# Side-chain mutations in a minibinder against homoserine kinase

A histidine, flanked on its helix by leucine, isoleucine and alanine, marks the site addressed here on homoserine kinase from Micrococcales. A 67-residue minibinder lays its second helix across this patch, while its first helix meets a nearby target loop. All structures and outcomes are computed rather than measured, and real binding may differ.

Target sequence: MLEAGDRVAVSVPASSANLGPGFDAVGLGLELRDAYAVRVTSTPGLVVRLEGEGADELPTDETHLVARALRTALEVCGVDWLEGLGEQRLGLELECRNTIPMSAGLGSSAAALVGGLGLGFALVRGGLLTEDDLLLVNTHAGIAEGHPDNSSASVYGGMTVSWMPSPTTVRTAQLCVHEGIEPLALLPASTRLSTSTARGVLPPVVSRADAIGQAAKAALLTHAMTTDPSLLLDATEDRLHQEQRRGVYPESMGVVDELRSLGHAAVISGAGPAVLVLARAEVADAVVTEVRSWGRTWRVLRPGVAAEGVRVER

Starting binder sequence: MEEIIKQVKEHFENFEKKVHGPDYEKAARILKFPLFLRFEKNHDLSKEELKRLREVLNEQVDIVLNK

Folding the sequences together gives this model.
Amino acid sequence: MLEAGDRVAVSVPASSANLGPGFDAVGLGLELRDAYAVRVTSTPGLVVRLEGEGADELPTDETHLVARALRTALEVCGVDWLEGLGEQRLGLELECRNTIPMSAGLGSSAAALVGGLGLGFALVRGGLLTEDDLLLVNTHAGIAEGHPDNSSASVYGGMTVSWMPSPTTVRTAQLCVHEGIEPLALLPASTRLSTSTARGVLPPVVSRADAIGQAAKAALLTHAMTTDPSLLLDATEDRLHQEQRRGVYPESMGVVDELRSLGHAAVISGAGPAVLVLARAEVADAVVTEVRSWGRTWRVLRPGVAAEGVRVER
Amino acid sequence: MEEIIKQVKEHFENFEKKVHGPDYEKAARILKFPLFLRFEKNHDLSKEELKRLREVLNEQVDIVLNK
Repeated sequence: MLEAGDRVAVSVPASSANLGPGFDAVGLGLELRDAYAVRVTSTPGLVVRLEGEGADELPTDETHLVARALRTALEVCGVDWLEGLGEQRLGLELECRNTIPMSAGLGSSAAALVGGLGLGFALVRGGLLTEDDLLLVNTHAGIAEGHPDNSSASVYGGMTVSWMPSPTTVRTAQLCVHEGIEPLALLPASTRLSTSTARGVLPPVVSRADAIGQAAKAALLTHAMTTDPSLLLDATEDRLHQEQRRGVYPESMGVVDELRSLGHAAVISGAGPAVLVLARAEVADAVVTEVRSWGRTWRVLRPGVAAEGVRVER
Repeated sequence: MEEIIKQVKEHFENFEKKVHGPDYEKAARILKFPLFLRFEKNHDLSKEELKRLREVLNEQVDIVLNK
């Protein structure tokens, strides 16, 4: 039973999907977190407060994605959203402190789904998220996104490999990222790209040779990311999406091409336009210096790997 | 719209085939939200079409829970 003054907070990490050949299956949690809090108030209705990324663009009512996800979790747990709460003279205040750049390929919408669902379950459970709750969150966000890569990484953290045994089932294996790897996220200052736009340009078929090559590289990627980072340049080659999408993010592909020619494992982050570099720790500073020498048109983020996914905060 | 309704029904048919166990009811009830979001994002649906999509999703949940 919810009471006025009940409050929970969660944080949820950004993510980078694919890591090259891991298309639609692989995610990497990045320690760049959105923070959401909900408080039960004594004033019926919903108040939404936004800070940070998207604060001037996103809705401040129940149509906000975090609010929609929060509503879903509460209703699943038997809480009759604002009507039932209003009959008890209760309302909700939702705060979102957003740090994840939007529409850049860093999983901000997946984080909103994951964080909003986690927030709702945690509110009902008095500040706890169970493994069963996380399974529901992972399944739900994966179905909503249509591919469980960004979302699974936001749920669990680390490197995730996810698959769908059916269109309504999501399974995920979490892998420990090798300590010698530092992810760098490079963002163009003025370019945004929607996931639906980037997916719309992909051809419907691929050759058998490309399918075989992609499968080999995806398998090698798991080994490189967990065991042998010296293989990362080779293990991040992709035949299915990056070249096919070059026309949508030519500046980003130019950065990928240049960094790879210098021996660095650069890929498009998710659907882009951000570029992810899976840098070996000993040369990460040199990569940052190289990118910054290009005249400051690219933001450089060094978030680290998120060891945990969505979590309750105090 | 008819193709979207067909896909919705296919999702719930696959749910019935693949999902078993003590959380079946909870999983069935939650499924309508991610499917609504996915079709809303991926199609340019009118307000009337969104209303119809919501109705179809609710009908499918009722069907799987009442069988």

Each design is made from, and compared with, the working design: the best so far, initially the starting binder. Mutated residues always belong to the binder, and the residues they contact to the target.

## Asparagine 14 to leucine, proline 34 to tyrosine, arginine 38 to isoleucine

In helix 1, Asn14 rests on target Pro167. In helix 2, Pro34 lies against His140, Ile143 and Ala144, and Arg38 against Ala144 and Gly146. With all three replaced, the design is far less likely to bind, by the model. No reliable pose emerges. Tyrosine may be too bulky here, but its effect cannot be separated from the others.

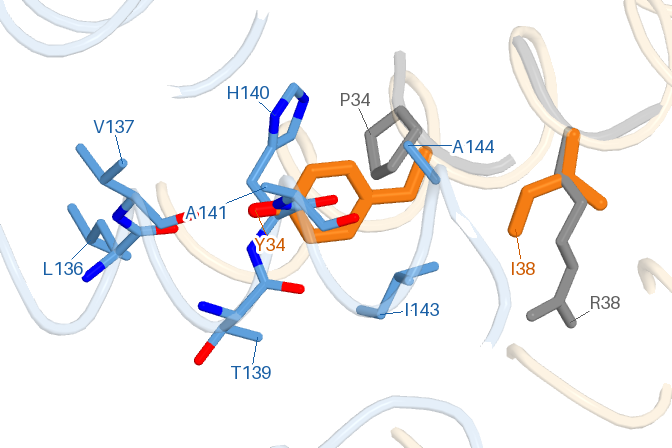
Proline 34 to tyrosine and arginine 38 to isoleucine, overlaid on the earlier pose, with old side chains gray, new ones orange and target residues, including His140, Ile143 and Ala144, blue. Each close-up shows one of several predicted models, with close polar atoms joined by dashes; the text follows the consensus of the predictions, so the two can differ.

## Glutamate 40 to leucine

Glu40, in helix 2, forms a salt bridge with target Arg68. This single mutation makes predicted binding much weaker, and the model cannot place the binder with confidence. Leucine cannot pair with a positive charge, which suggests that the bridge anchors the helix.

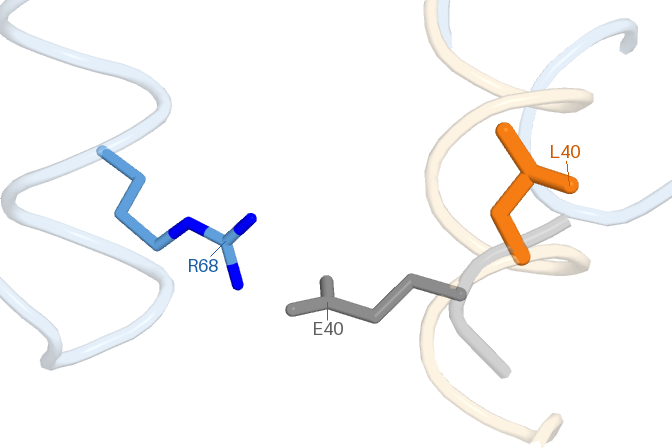
Glutamate 40 to leucine beside target Arg68, overlaid on the earlier pose.

## Phenylalanine 33 to asparagine, glutamate 40 to tyrosine

Phe33, in helix 2, touches target Thr72, while Glu40 pairs with Arg68. By the model, the double mutant is far less likely to bind. Its placement is again uncertain. Losing the salt bridge may be explanation enough, although removing the phenyl ring could add to the cost.

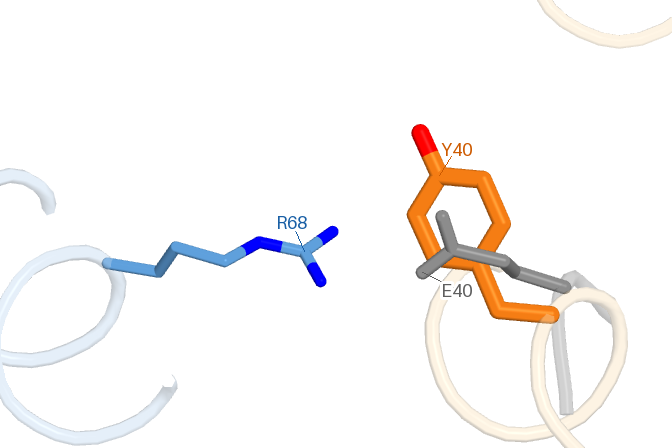
Glutamate 40 to tyrosine beside target Arg68, overlaid on the earlier pose.

## Proline 34 to glycine

Pro34 faces target His140, Ile143 and Ala144 from within helix 2. The glycine variant is predicted to bind much more tightly and becomes the working design.

The backbones of binder Gly34 and Ile30 now hydrogen-bond to His140. Ile30 also reaches Thr139 and binder Arg29 meets Val76, while binder Phe15 and Arg38 draw back from Thr168 and Gly146, respectively. Removing the proline ring probably lets the backbone approach the histidine, and may also relieve a distortion of the helix.

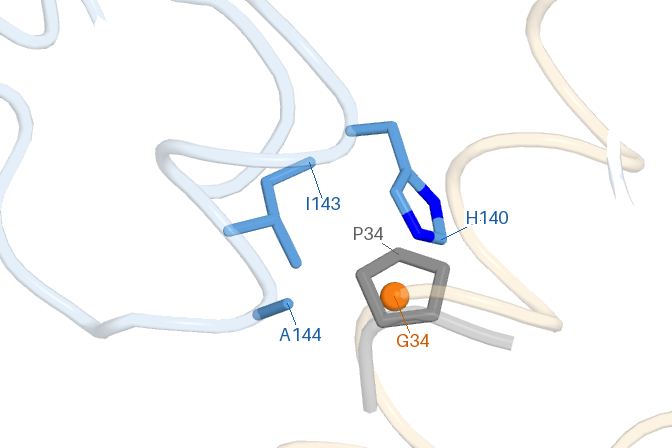
Proline 34 to glycine opposite target His140, Ile143 and Ala144.

## Phenylalanine 15 to glutamate, phenylalanine 33 to tyrosine, lysine 41 to arginine

Phe15 grazes target Thr168, Phe33 lies on Thr72, Glu75 and Val76, and Lys41 only brushes Ala144 and Glu145. Predicted binding is about the same, so the working design stands.

In a shifted pose, Glu15 hydrogen-bonds to Thr168 and Tyr33 leaves Thr72. Arg41 forms a salt bridge with Glu145 and a hydrogen bond with Ser109. Binder His11 and Asn14 both lose Pro167, so gains and losses may cancel.

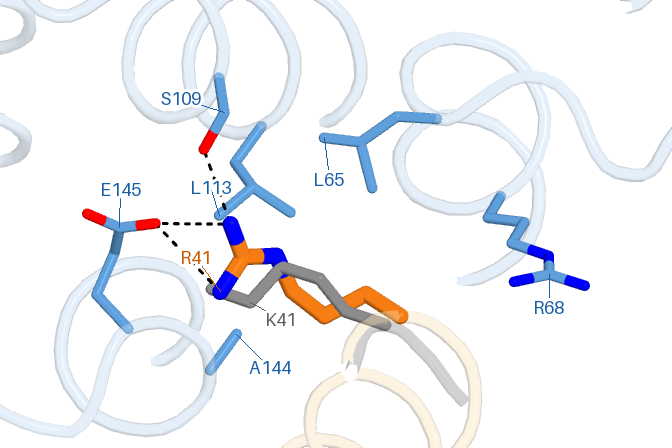
Lysine 41 to arginine near target Leu65, Ser109, Leu113 and Glu145, with the old binder overlaid on the new pose.

## Arginine 29 to histidine, leucine 37 to arginine

Along helix 2, Arg29 contacts target Val76 and Leu37 contacts Ala144. This design is predicted to bind more weakly and is set aside. His29 scarcely reaches Val76, and binder Ile30 loses its backbone bond to His140. Arg37 keeps Ala144 but sits close to target Arg68, so charge repulsion plausibly contributes.

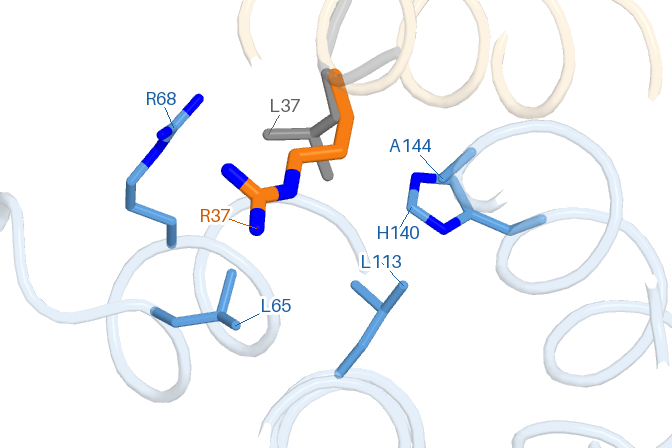
Leucine 37 to arginine near target Leu65, Arg68 and Ala144.

## Isoleucine 30 to methionine, leucine 35 to isoleucine, arginine 38 to glutamine

Ile30 touches target Val76, Leu136, Thr139 and His140, and Leu35 rests on Ile143. Arg38 lies against Ile143 and Ala144 and hydrogen-bonds to the Ile143 backbone. The model predicts tighter binding, and all three mutations enter the working design.

Met30 gives up Thr139 and the backbone bond to His140 but extends to Leu117 and Phe121. Ile35 makes little contact, Gln38 keeps the bond to Ile143, and binder Asn14 gains hydrogen bonds to Ser166 and Thr168. Long, flexible methionine may fill the nonpolar pocket better, though this design does not isolate it.

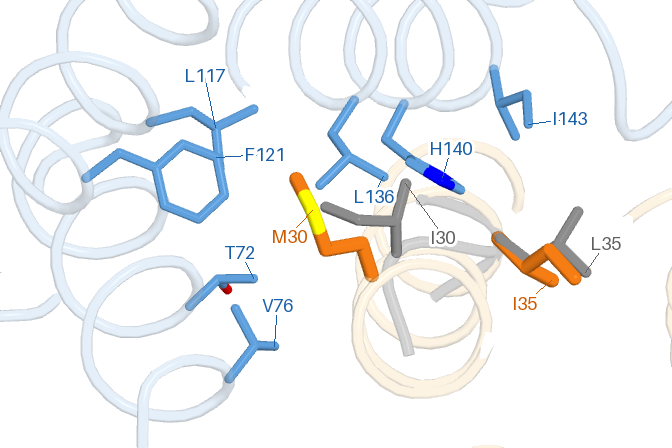
Isoleucine 30 to methionine and leucine 35 to isoleucine, with target Val76, Leu117, Phe121 and Ile143.

## Asparagine 14 to leucine, aspartate 23 to arginine, alanine 27 to threonine

Asn14 hydrogen-bonds to target Ser166 and Thr168. Asp23, in the binder's loop, touches Leu136 near the like-charged Asp132, and Ala27 skims Leu136 and His140. The design is about as likely to bind as before, by the model, and is not kept.

Arg23 forms a salt bridge with Asp132, Leu14 trades the hydrogen bonds for contact with Pro167, and Thr27 remains marginal. The new charge pair may offset the lost bonds.

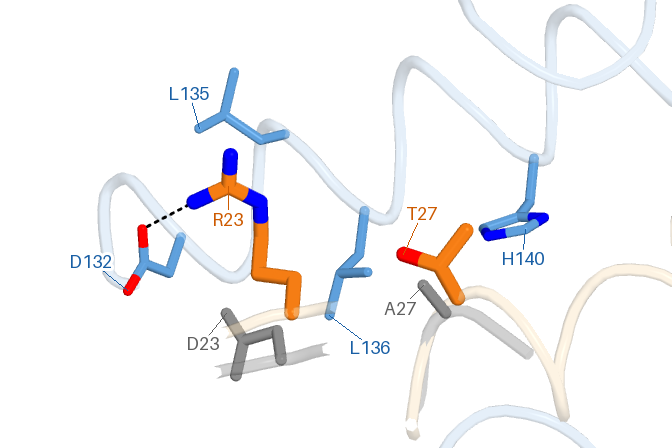
Aspartate 23 to arginine and alanine 27 to threonine near target Asp132, Leu136 and His140.

## Asparagine 14 to aspartate, glutamine 38 to arginine

Asn14 bonds to target Ser166 and Thr168, while Gln38 bonds to the Ile143 backbone and touches Ala144 and Gly146. Predicted to bind more tightly, this variant becomes the working design.

Asp14 keeps both partners and adds a hydrogen bond to the Thr168 backbone. The restored Arg38 retains the bond to Ile143. A carboxylate is a strong acceptor for hydroxyl and backbone NH groups, which may explain the gain, although arginine could share the credit.

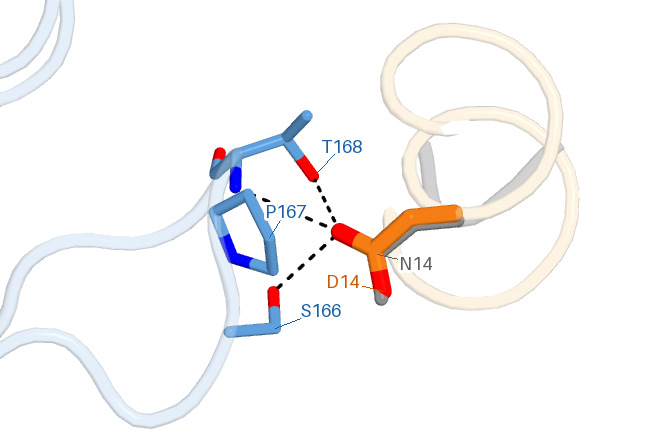
Asparagine 14 to aspartate at target Ser166, Pro167 and Thr168.

## Histidine 11 to tyrosine, methionine 30 to isoleucine, phenylalanine 33 to histidine

His11, in helix 1, touches target Pro167 and Thr168. Met30 occupies the nonpolar pocket, and Phe33 now sits among Arg68, Ala69, Thr72 and Leu113. Modelled binding weakens, and the working design is unchanged.

Tyr11 keeps only Pro167, and His33 only Thr72. Ile30 loses Leu117 and Phe121, although the backbone bonds from binder positions 30 and 34 to His140 return. Reduced packing probably outweighs those bonds.

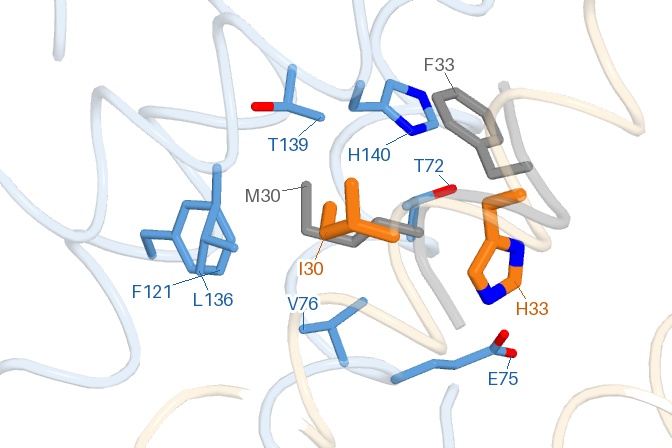
Methionine 30 to isoleucine and phenylalanine 33 to histidine, with target Thr72, Val76, Phe121 and His140.

## Lysine 26 to methionine, methionine 30 to leucine, leucine 37 to methionine

Lys26 lies on target Val76 and Leu136, near the positive Arg125. Met30 reaches Leu117 and Phe121, and Leu37 touches Leu65 and Ala144. The model sees little difference in binding, so none of these mutations is carried forward.

Leu30 falls short of Leu117 and Phe121, but Met26 picks up Phe121 and removes a like charge. Met37 contacts Arg68 and Ala144. These nonpolar replacements may compensate for one another.

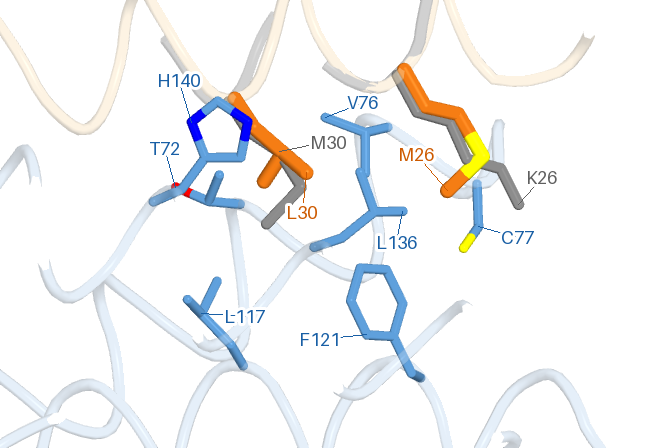
Methionine 30 to leucine and lysine 26 to methionine, with target Val76, Leu117, Phe121 and Leu136.

## Histidine 11 to glutamine, lysine 41 to asparagine

His11 rests on target Pro167 and Thr168, and Lys41 engages Glu145 through a salt bridge and a hydrogen bond to its backbone. Predicted binding holds roughly level, and the working design stays. Gln11 retains Pro167, while Asn41 has no lasting contact. The Glu145 bridge thus seems dispensable, for reasons the contacts do not reveal.

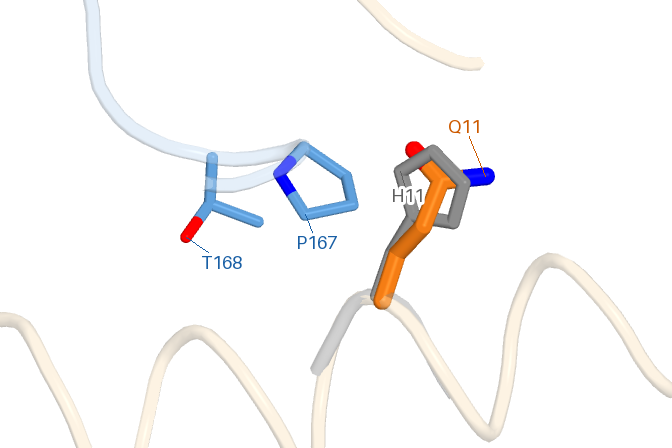
Histidine 11 to glutamine beside target Pro167 and Thr168.

## Phenylalanine 33 to histidine

Phe33 nestles against target Arg68, Ala69, Thr72 and Leu113. With this mutation alone, the design is predicted to bind more weakly and is dropped. His33 touches only Thr72, binder Leu37 loses Leu65, and binder Asp14 loses its bond to the Thr168 backbone. The smaller, more polar ring apparently fills this space poorly, which could also account for the earlier result with His33.

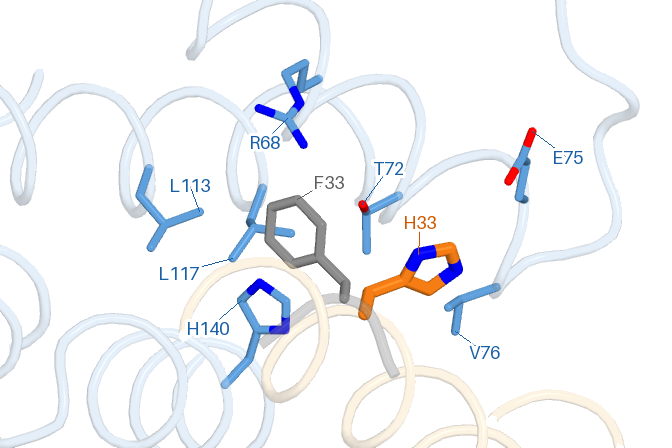
Phenylalanine 33 to histidine among target Arg68, Thr72 and Leu113.

## Lysine 18 to leucine, glycine 34 to leucine

Lys18, in helix 1, lightly contacts target Ser166 and Thr169, while Gly34 just meets His140, Ile143 and Ala144. Binding becomes far less likely, by the model, and neither mutation is kept.

Leu18 finds no stable partner. Leu34 presses on Thr139, His140, Ile143 and Thr168, but the pose shifts and binder Asp14 loses its hydrogen bonds to the target loop. Bulk at position 34 probably displaces the helix, consistent with the proline and tyrosine variants, though Leu18 may contribute.

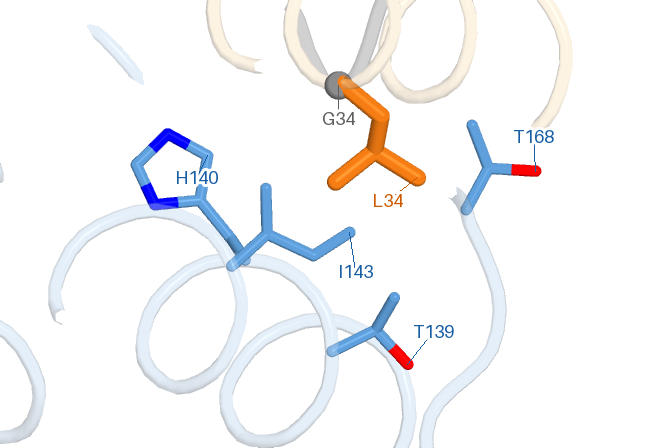
Glycine 34 to leucine against target Thr139, His140, Ile143 and Thr168, with the old binder overlaid on the new pose.

## Aspartate 14 to isoleucine, phenylalanine 36 to valine

Asp14 hydrogen-bonds to target Ser166 and Thr168, whereas Phe36, in helix 2, only grazes Arg68. Weaker binding is predicted, leaving the working design in place. Ile14 merely touches Pro167, Val36 stays peripheral, and binder Arg38 loses its bond to Ile143. The missing hydrogen bonds are the likeliest cause, though neither mutation is tested alone.

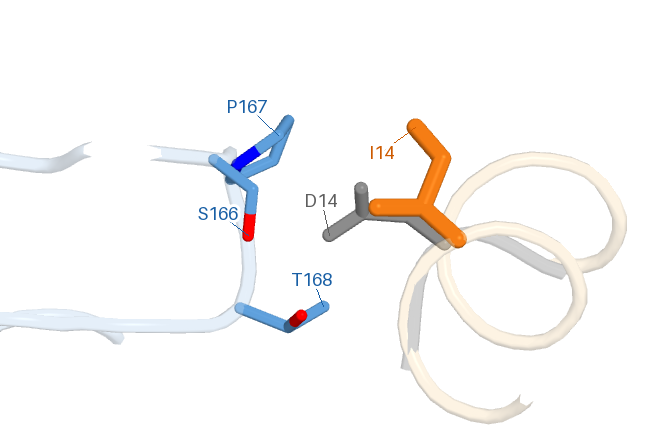
Aspartate 14 to isoleucine at target Ser166, Pro167 and Thr168.

## The final design

The best design overall comes from asparagine 14 to aspartate with glutamine 38 to arginine. It differs from the start at Asp14, Met30, Gly34 and Ile35, has a confidently modelled interface, and is predicted to bind much more tightly than the starting binder.

Final binder sequence: MEEIIKQVKEHFEDFEKKVHGPDYEKAARMLKFGIFLRFEKNHDLSKEELKRLREVLNEQVDIVLNK

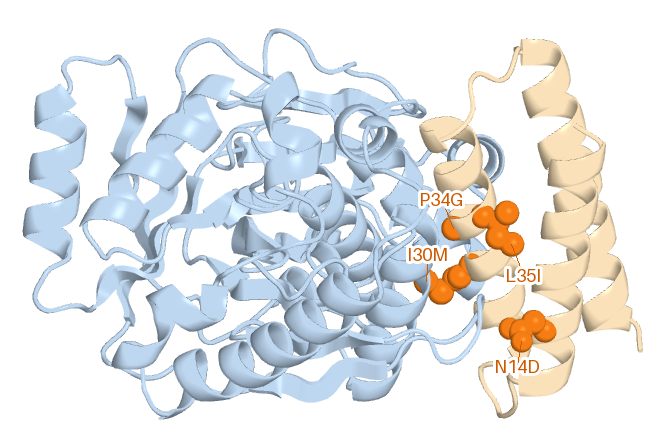
The whole final complex, with the target pale blue, the binder pale orange and side chains that differ from the start as orange spheres.

## What this target wants from a binder

The clearest evidence comes from single mutations in helix 2. The predictions favor glycine at binder position 34, opposite target His140; glutamate at 40, paired with target Arg68; and a large aromatic ring at 33, near target Thr72. Phenylalanine serves at 33, and tyrosine is tolerated in one combination.

Combined mutations suggest further preferences. They favor aspartate at binder position 14, accepting hydrogen bonds from target Ser166 and Thr168, and a nonpolar side chain such as methionine at 30, reaching toward target Leu117 and Phe121. At 38, arginine or glutamine can donate a hydrogen bond to the target's Ile143 backbone, and at 37, leucine or methionine can cover target Ala144. Binder positions 11, 23, 26 and 41 appear more permissive.

The predictions argue against proline or bulk at 34, loss of the acid at 40 and a smaller polar residue at 33. Less firmly, they disfavor a positive charge at 37, beside target Arg68. Added contacts do not by themselves ensure tighter predicted binding, especially when the pose shifts to accommodate them.